The binder covers a largely helical surface of an archease domain-containing protein from Actinomycetes, where acidic and hydrophobic side chains lie side by side, bordered by loops and strands. The binder is a 115-residue nanobody. All structures and binding effects here are computational predictions, with no experimental measurements behind them.

Target sequence: MSRGHRSLGHTADIVLQAWAPSRDECLAEAVIALVESFADTSGRRAEWSRAADLPAGTDQDTLLAALDEVIFILDTEGAVPVSVRTERTPGGLRLDLGLVALDKVQLTGTPPKAITLHGLRFGRIDSGWSCEVIVDI

Starting nanobody: QVQLVESGGALVQPGGSLRLSCAASGFTVSDYAMRWYRQAPGKEREWVAGMRPKKDRTSYEDSVKGRFTISRDDARNTVYLQMNSLKPEDTAVYYCNVLLHYYYWGQGTQVTVSS

A model of the two together, with the target as the first chain:
Amino acid sequence: MSRGHRSLGHTADIVLQAWAPSRDECLAEAVIALVESFADTSGRRAEWSRAADLPAGTDQDTLLAALDEVIFILDTEGAVPVSVRTERTPGGLRLDLGLVALDKVQLTGTPPKAITLHGLRFGRIDSGWSCEVIVDI
Amino acid sequence: QVQLVESGGALVQPGGSLRLSCAASGFTVSDYAMRWYRQAPGKEREWVAGMRPKKDRTSYEDSVKGRFTISRDDARNTVYLQMNSLKPEDTAVYYCNVLLHYYYWGQGTQVTVSS
């Protein structure tokens, strides 16, 4: 299975889908899918980074925490990740997010307000992992 | 029409305090994330502080943590930056910022910290 993601639009919500051979790769694809649902980051390299420690929990809890951290960074710093690395830790999962200022990228959609818990799915499939996330915009 | 108007910039001595205001019109500040940036002469604009809508979570650039506080007054549709323990390196034009469909910036207010 190759990597991939997509978003499926609606006026009040969008649906993100992501897939990858492993859980942590799928989570990284979901982060990029969220950003690419509203911004064109093509060709952008990270200008600085932030680490975020996600608490231990279910796979769904971890995905929600990761995406909420992206929204937190967008909201407070006006920045978005263009790269994602993961590291397992005793307390859960550490994200290393490579960031770019949003005012340096072209907006292509409505920025996210929140991740909804309704319909959130993250789990194994025949060929790897997939997730589906509804985003309130 | 969206408008952001910063005020409160002044000349202050090191160790002093100053409160900046950003009066917003055309949108409700509590519905959107609000941010402060600054630009010193000859430097790029840099992020200082930001706050999320409605939950009041905040984040600060490392060099201002513990000294600066972002807040807002929803009744006045105004965002504030309280700056304490000011240092000469805080000298800059300060801008507030919001993202709606586009980034909107105010015109800035000059803060000068001079010994």

Numbering runs sequentially along each chain and follows no antibody scheme. Edits always refer to the nanobody, and each candidate is compared with the parent sequence, meaning the best design so far.

At the outset, the nanobody's Arg35 in CDR1 and its framework residues Tyr37 and Trp47 hydrogen-bond to the target's backbone from Leu74 to Glu77. CDR2 lies against target Phe72, Asp75 and Thr76, while CDR3 reaches target Leu102, Asp103 and Pro111.

When proline 53 to asparagine (CDR2) and tyrosine 103 to glutamine (CDR3) are introduced, predicted binding improves greatly. The tyrosine's hydrogen bond to the backbone of target Gly78 gives way to one from glutamine to target Asp103, a good partner for an amide, and contact with target Leu102 persists. The nanobody's Arg45 gains a salt bridge to that same aspartate, while its Tyr37 loses a backbone bond. The new asparagine makes no steady contact, though neither edit is tested alone. Both enter the parent sequence.

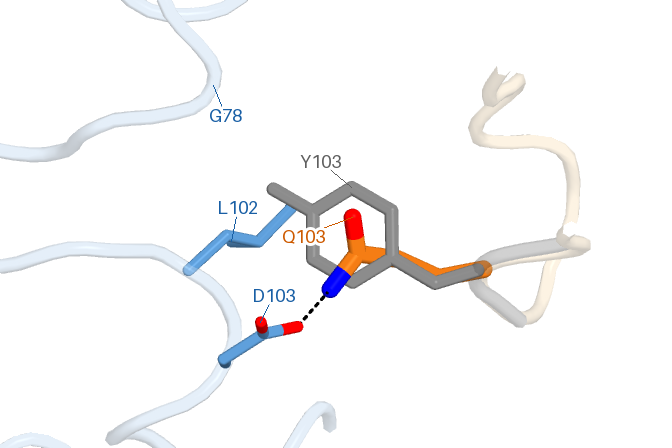
Tyrosine 103 to glutamine, with the old side chain gray, the new one orange, and target Gly78, Leu102 and Asp103 blue. Dashes in these pictures mark polar contacts in a single prediction; the description keeps to bonds found in a majority of the models.

The bottom line on glycine 50 to leucine and arginine 57 to lysine, both in CDR2, is much poorer predicted binding. No reliable pose emerges. In the parent, the glycine grazes target Thr76, and the arginine rests on target Phe72 and pairs with Glu69. Lysine keeps the charge, so crowding by leucine is a plausible cause.

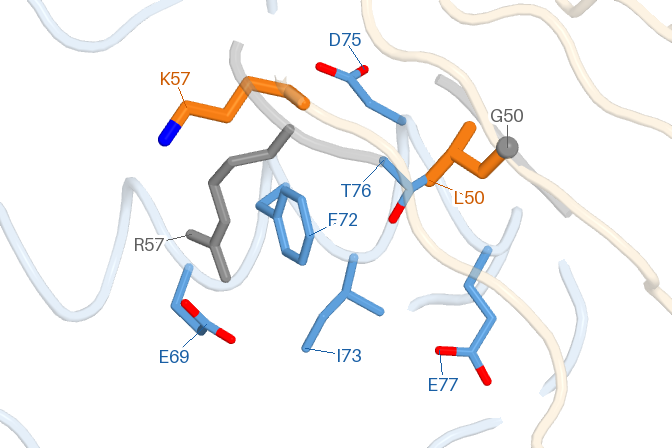
Glycine 50 to leucine and arginine 57 to lysine, laid onto the parent's pose near target Glu69, Phe72 and Thr76.

In terms of modelled binding, combining glycine 50 to phenylalanine, arginine 57 to methionine, serine 59 to valine and leucine 100 to isoleucine is a long step backward. The binder cannot be placed with confidence. These edits put a ring where glycine approaches target Thr76 and remove the charge facing target Glu69, and either could be costly.

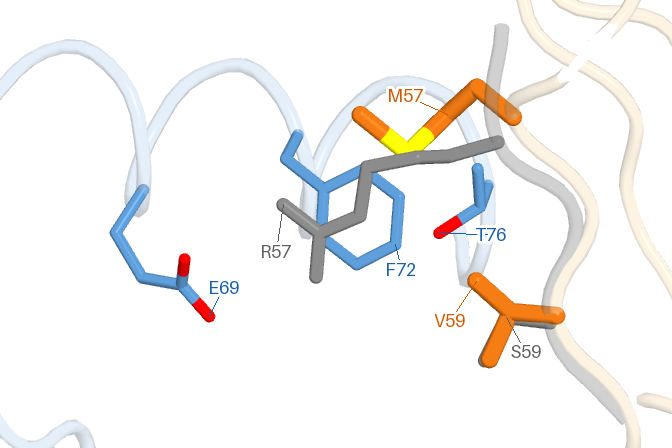
Arginine 57 to methionine and serine 59 to valine, laid onto the parent's pose beside target Glu69, Phe72 and Thr76.

A candidate with alanine 33 to asparagine, arginine 35 to histidine, arginine 57 to phenylalanine and leucine 100 to methionine likely binds far more loosely than the parent. Its pose is unresolved. Histidine probably lacks the reach to replace arginine's bonds to the backbone of target Leu74 and Asp75, and asparagine adds bulk against Asp75.

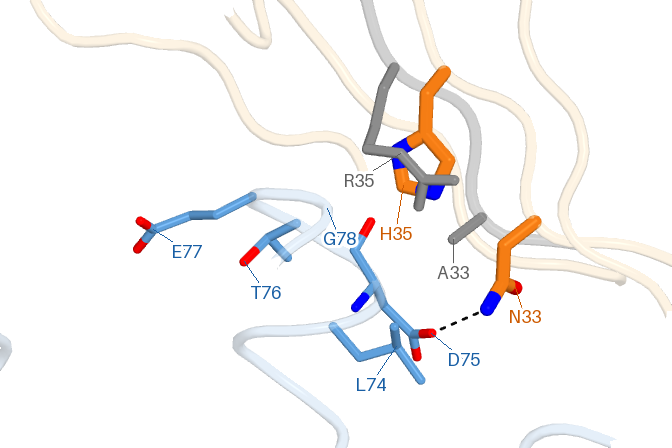
Arginine 35 to histidine and alanine 33 to asparagine, with target Leu74 through Gly78.

Under glycine 50 to arginine and leucine 99 to valine, computed affinity drops sharply. There is no dependable pose to inspect. Arginine may not fit beside target Thr76, and the shorter valine may fall short of target Leu102 and Pro111, the nonpolar patch that leucine occupies from CDR3.

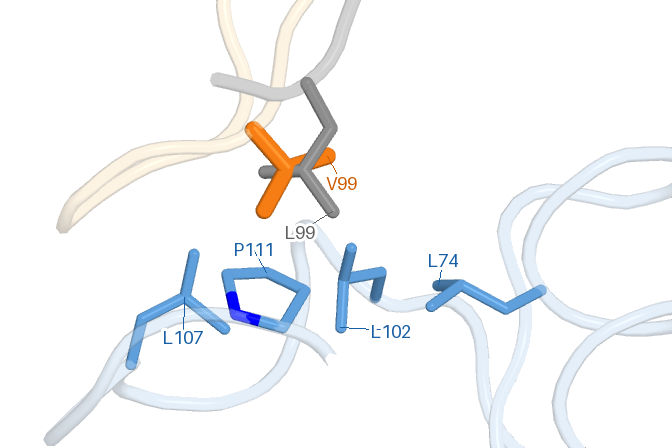
Leucine 99 to valine, with target Leu74, Leu102, Leu107 and Pro111.

Alanine 33 to glycine (CDR1) with arginine 52 to lysine (CDR2) probably brings a gain in affinity. Lysine preserves the salt bridge to target Asp75 and the contact with Phe72, while glycine only brushes the aspartate that alanine pressed against. The nanobody's Tyr32 now meets target Lys113, its Arg35 leans on Asp75, and its Asn53 backbone bonds to Asp75. The smaller residues may let the loops settle closer. Both edits are carried forward.

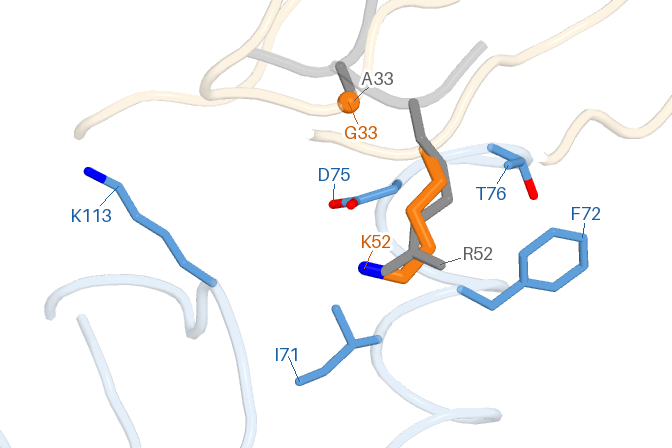
Alanine 33 to glycine and arginine 52 to lysine, near target Phe72, Asp75 and Lys113.

When glycine 33 to leucine and methionine 51 to serine go into this parent, predicted binding declines steeply. No trustworthy pose is found. Both original residues touch target Asp75 only lightly. Leucine could crowd it, or losing methionine could unsettle CDR2.

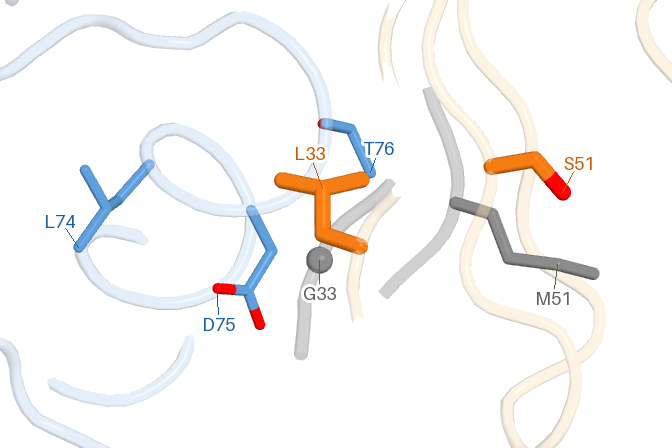
Glycine 33 to leucine and methionine 51 to serine, beside target Leu74, Asp75 and Thr76.

For serine 59 to threonine with glutamine 103 to leucine, the upshot is poorer predicted binding. Threonine keeps serine's contacts and adds a hydrogen bond to target Thr76, and the nanobody's Glu44 gains a salt bridge to target Lys104. However, leucine cannot hydrogen-bond to target Asp103 and no longer touches Leu102, and the nanobody's Asn53 loses its bonds to target Asp75. The losses apparently outweigh the gains.

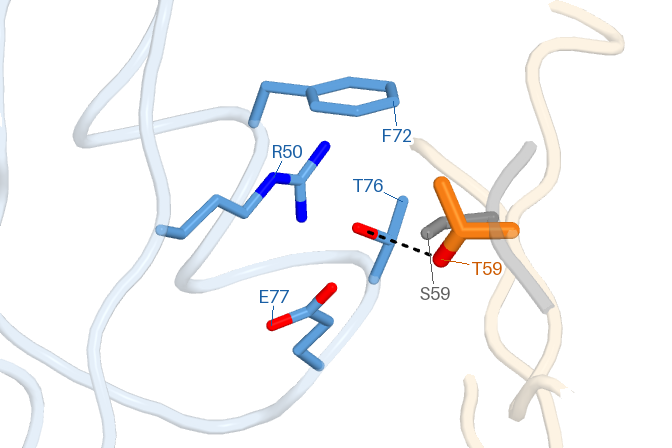
Serine 59 to threonine, with target Arg50, Phe72, Thr76 and Glu77.

In modelled binding, a candidate carrying arginine 35 to methionine, threonine 58 to tryptophan, serine 59 to leucine and tyrosine 102 to methionine is a step backward. Methionine at 35 still lies along target Asp75 to Gly78 but cannot donate arginine's hydrogen bonds, suggesting that shape alone is insufficient. Leucine trades target Thr76 for target Arg50, and the other two edits make little contact. The backbone bonds from the nanobody's Gly50 to target Thr76 and from its Asn53 to target Asp75 also disappear.

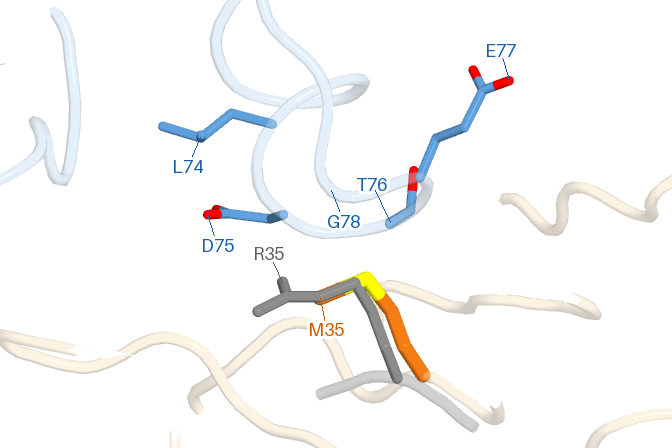
Arginine 35 to methionine, with target Leu74 through Gly78.

With glycine 33 to aspartate, arginine 35 to serine, lysine 52 to tyrosine and threonine 58 to valine, the binder is likely much looser than the parent. Its placement is uncertain. Two positive charges leave the neighborhood of target Asp75 and a negative one arrives, which should suit this acidic patch poorly.

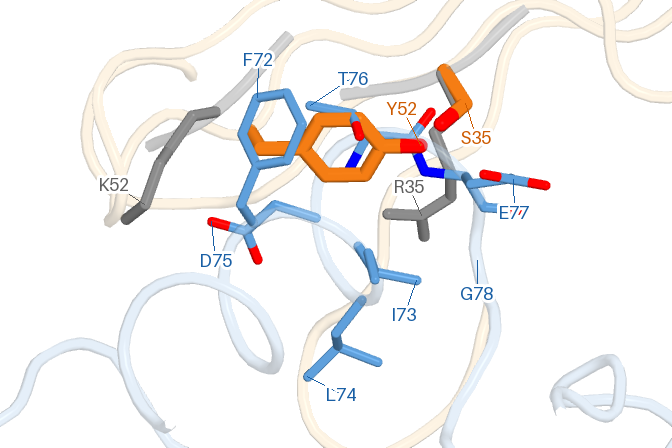
Lysine 52 to tyrosine and arginine 35 to serine, laid onto the parent's pose along target Phe72 through Gly78.

Under aspartate 31 to tyrosine, glycine 50 to glutamine, methionine 51 to serine and threonine 58 to serine, expected affinity falls a long way. The prediction settles on no clear pose. Of the replaced residues, only glycine makes more than a glancing contact, a backbone-to-backbone hydrogen bond with target Thr76. A side chain there may force the chains apart.

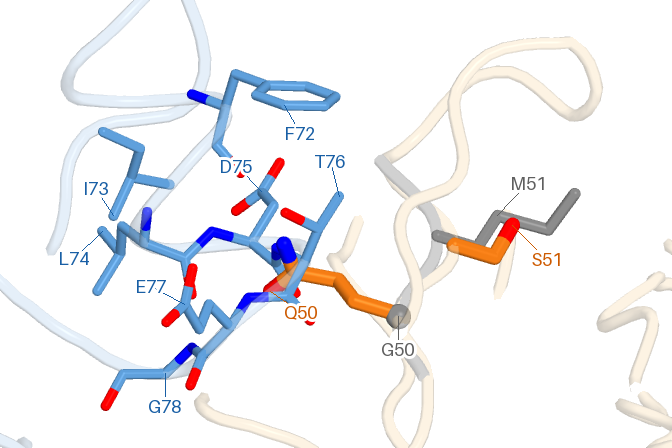
Glycine 50 to glutamine and methionine 51 to serine, laid onto the parent's pose near target Asp75 and Thr76.

Arginine 57 to lysine with glutamine 103 to histidine probably means a loss in affinity. Lysine stays on target Phe72 but loses the salt bridge to Glu69. Histidine touches target Leu102 and Asp103 without glutamine's hydrogen bond. The nanobody's Ser59 and Leu99 also slip off target Phe72 and Leu74, respectively, so even these modest edits appear to loosen the fit.

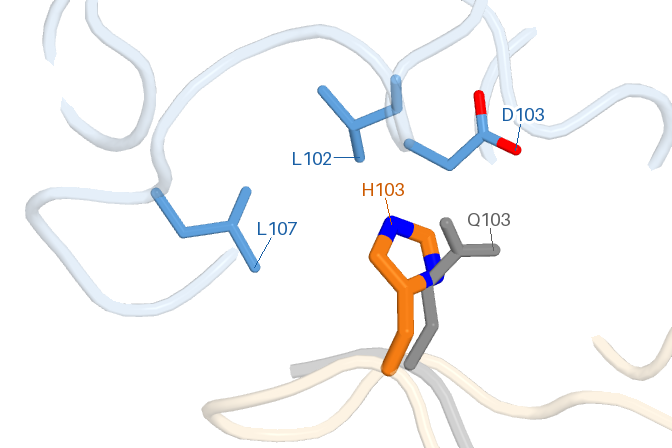
Glutamine 103 to histidine, with target Leu102, Asp103 and Leu107.

When asparagine 53 to alanine, lysine 55 to serine, histidine 101 to asparagine and tyrosine 102 to arginine are introduced, predicted binding improves. Alanine keeps the backbone bond to target Asp75 but gives up asparagine's other bonds, to Asp75 and Lys113, and the nanobody's Lys52 loses its salt bridge. Position 55 remains without steady contact, and the two CDR3 residues merely skim the target around Leu107. The contacts do not explain the gain. All four edits join the parent sequence.

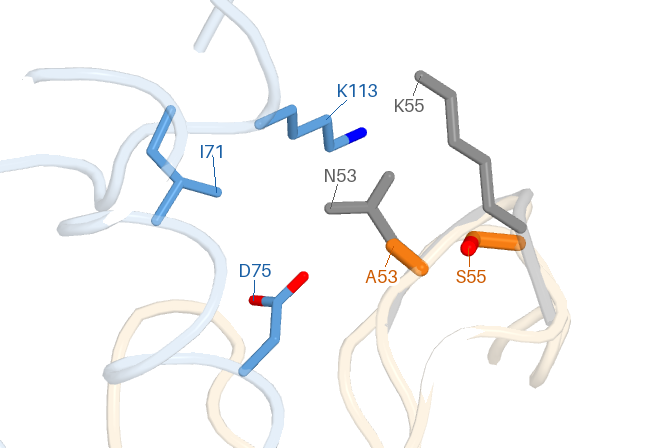
Asparagine 53 to alanine and lysine 55 to serine, with target Ile71, Asp75 and Lys113.

The verdict on aspartate 31 to asparagine, glycine 33 to serine, glycine 50 to proline and serine 59 to tryptophan is far poorer predicted binding. The pose shifts. Proline, which has no backbone amide hydrogen, loses the bond to target Thr76, and both it and tryptophan now lie against target Asp75. The nanobody's Arg35 gains a salt bridge to that aspartate but loses the bond to its backbone. The new contacts seem a poor substitute for the original alignment.

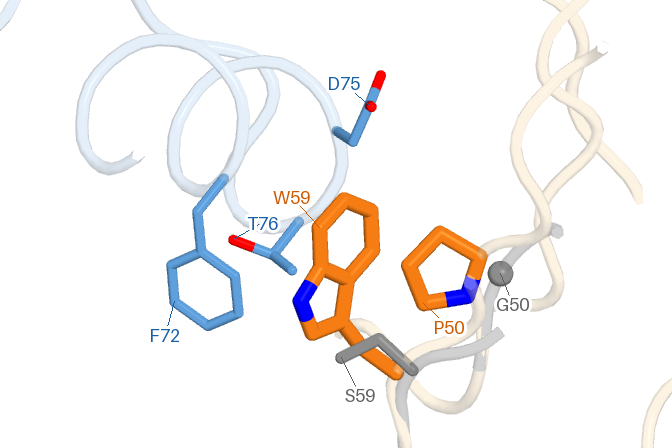
Serine 59 to tryptophan and glycine 50 to proline, with the old binder laid onto the new pose near target Phe72, Asp75 and Thr76.

For computed binding, glycine 50 to histidine with asparagine 101 to tyrosine is a major setback. No convincing pose results. One ring lands at the backbone bond to target Thr76, and the other replaces a light contact with target Thr110 and Pro111. The first seems likelier to clash.

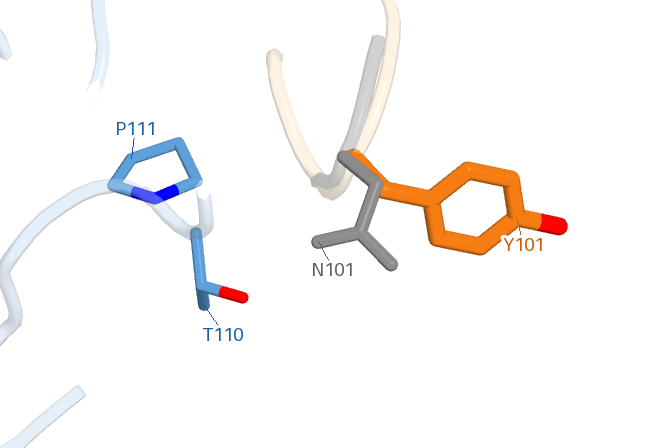
Asparagine 101 to tyrosine, laid onto the parent's pose beside target Thr110 and Pro111.

A candidate with glycine 50 to tyrosine, arginine 57 to tryptophan, leucine 100 to glycine and arginine 102 to isoleucine likely binds far more weakly than the parent. It too lacks a reliable pose. The CDR3 edits affect only faint contacts, so suspicion falls on the two large rings facing target Phe72 and Thr76.

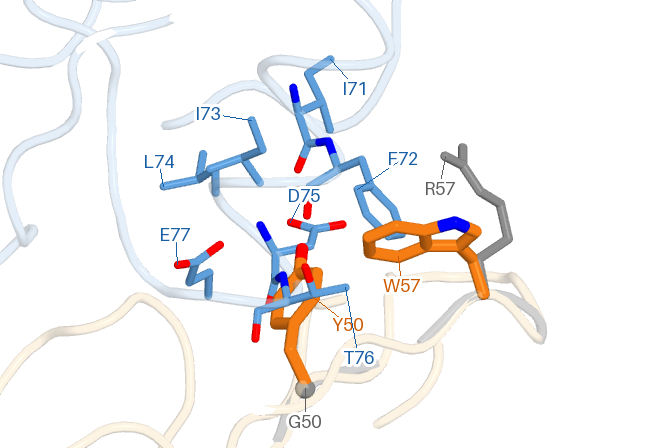
Arginine 57 to tryptophan and glycine 50 to tyrosine, laid onto the parent's pose along target Ile71 through Glu77.

The best design is the parent sequence carrying Gly33, Lys52, Ala53, Ser55, Asn101, Arg102 and Gln103. It is predicted to bind far better than the starting nanobody, with a confidently modelled interface.

Final nanobody: QVQLVESGGALVQPGGSLRLSCAASGFTVSDYGMRWYRQAPGKEREWVAGMKAKSDRTSYEDSVKGRFTISRDDARNTVYLQMNSLKPEDTAVYYCNVLLNRQYWGQGTQVTVSS

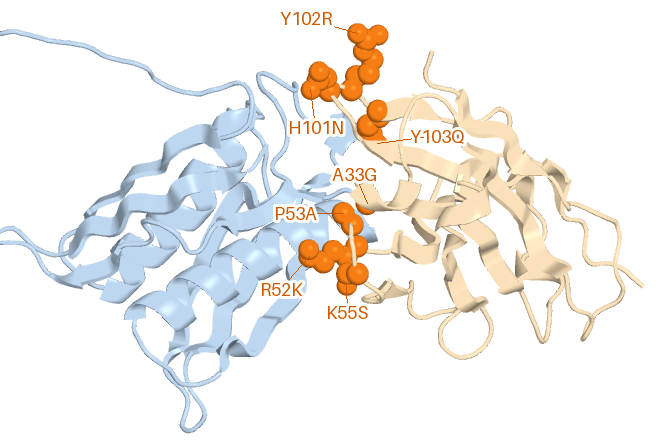
The whole final complex, with the target pale blue, the binder pale orange, and side chains that differ from the start as orange spheres.

The predictions favor a binder that fits closely against the target's exposed backbone from Leu74 to Thr76. The nanobody's Arg35 supplies a long hydrogen-bond donor there, supported by its Trp47 and the backbone of its Gly50 and Ala53. Its Lys52, Arg57 and small Ser59 cover target Phe72, and its Tyr32 rests on target Lys113. In CDR3, the favored residues are a hydrophobic Leu99 against target Leu74, Leu102 and Pro111, and a flexible, polar Gln103 beside target Leu102 and Asp103.

Edits always come in groups, so individual preferences remain inferences. The most consistent is to keep glycine at binder position 50, since every candidate replacing it fares far worse. The predictions also argue against bulk at binder positions 33 and 59, replacing the arginines at 35 and 57, and adding negative charge near target Asp75.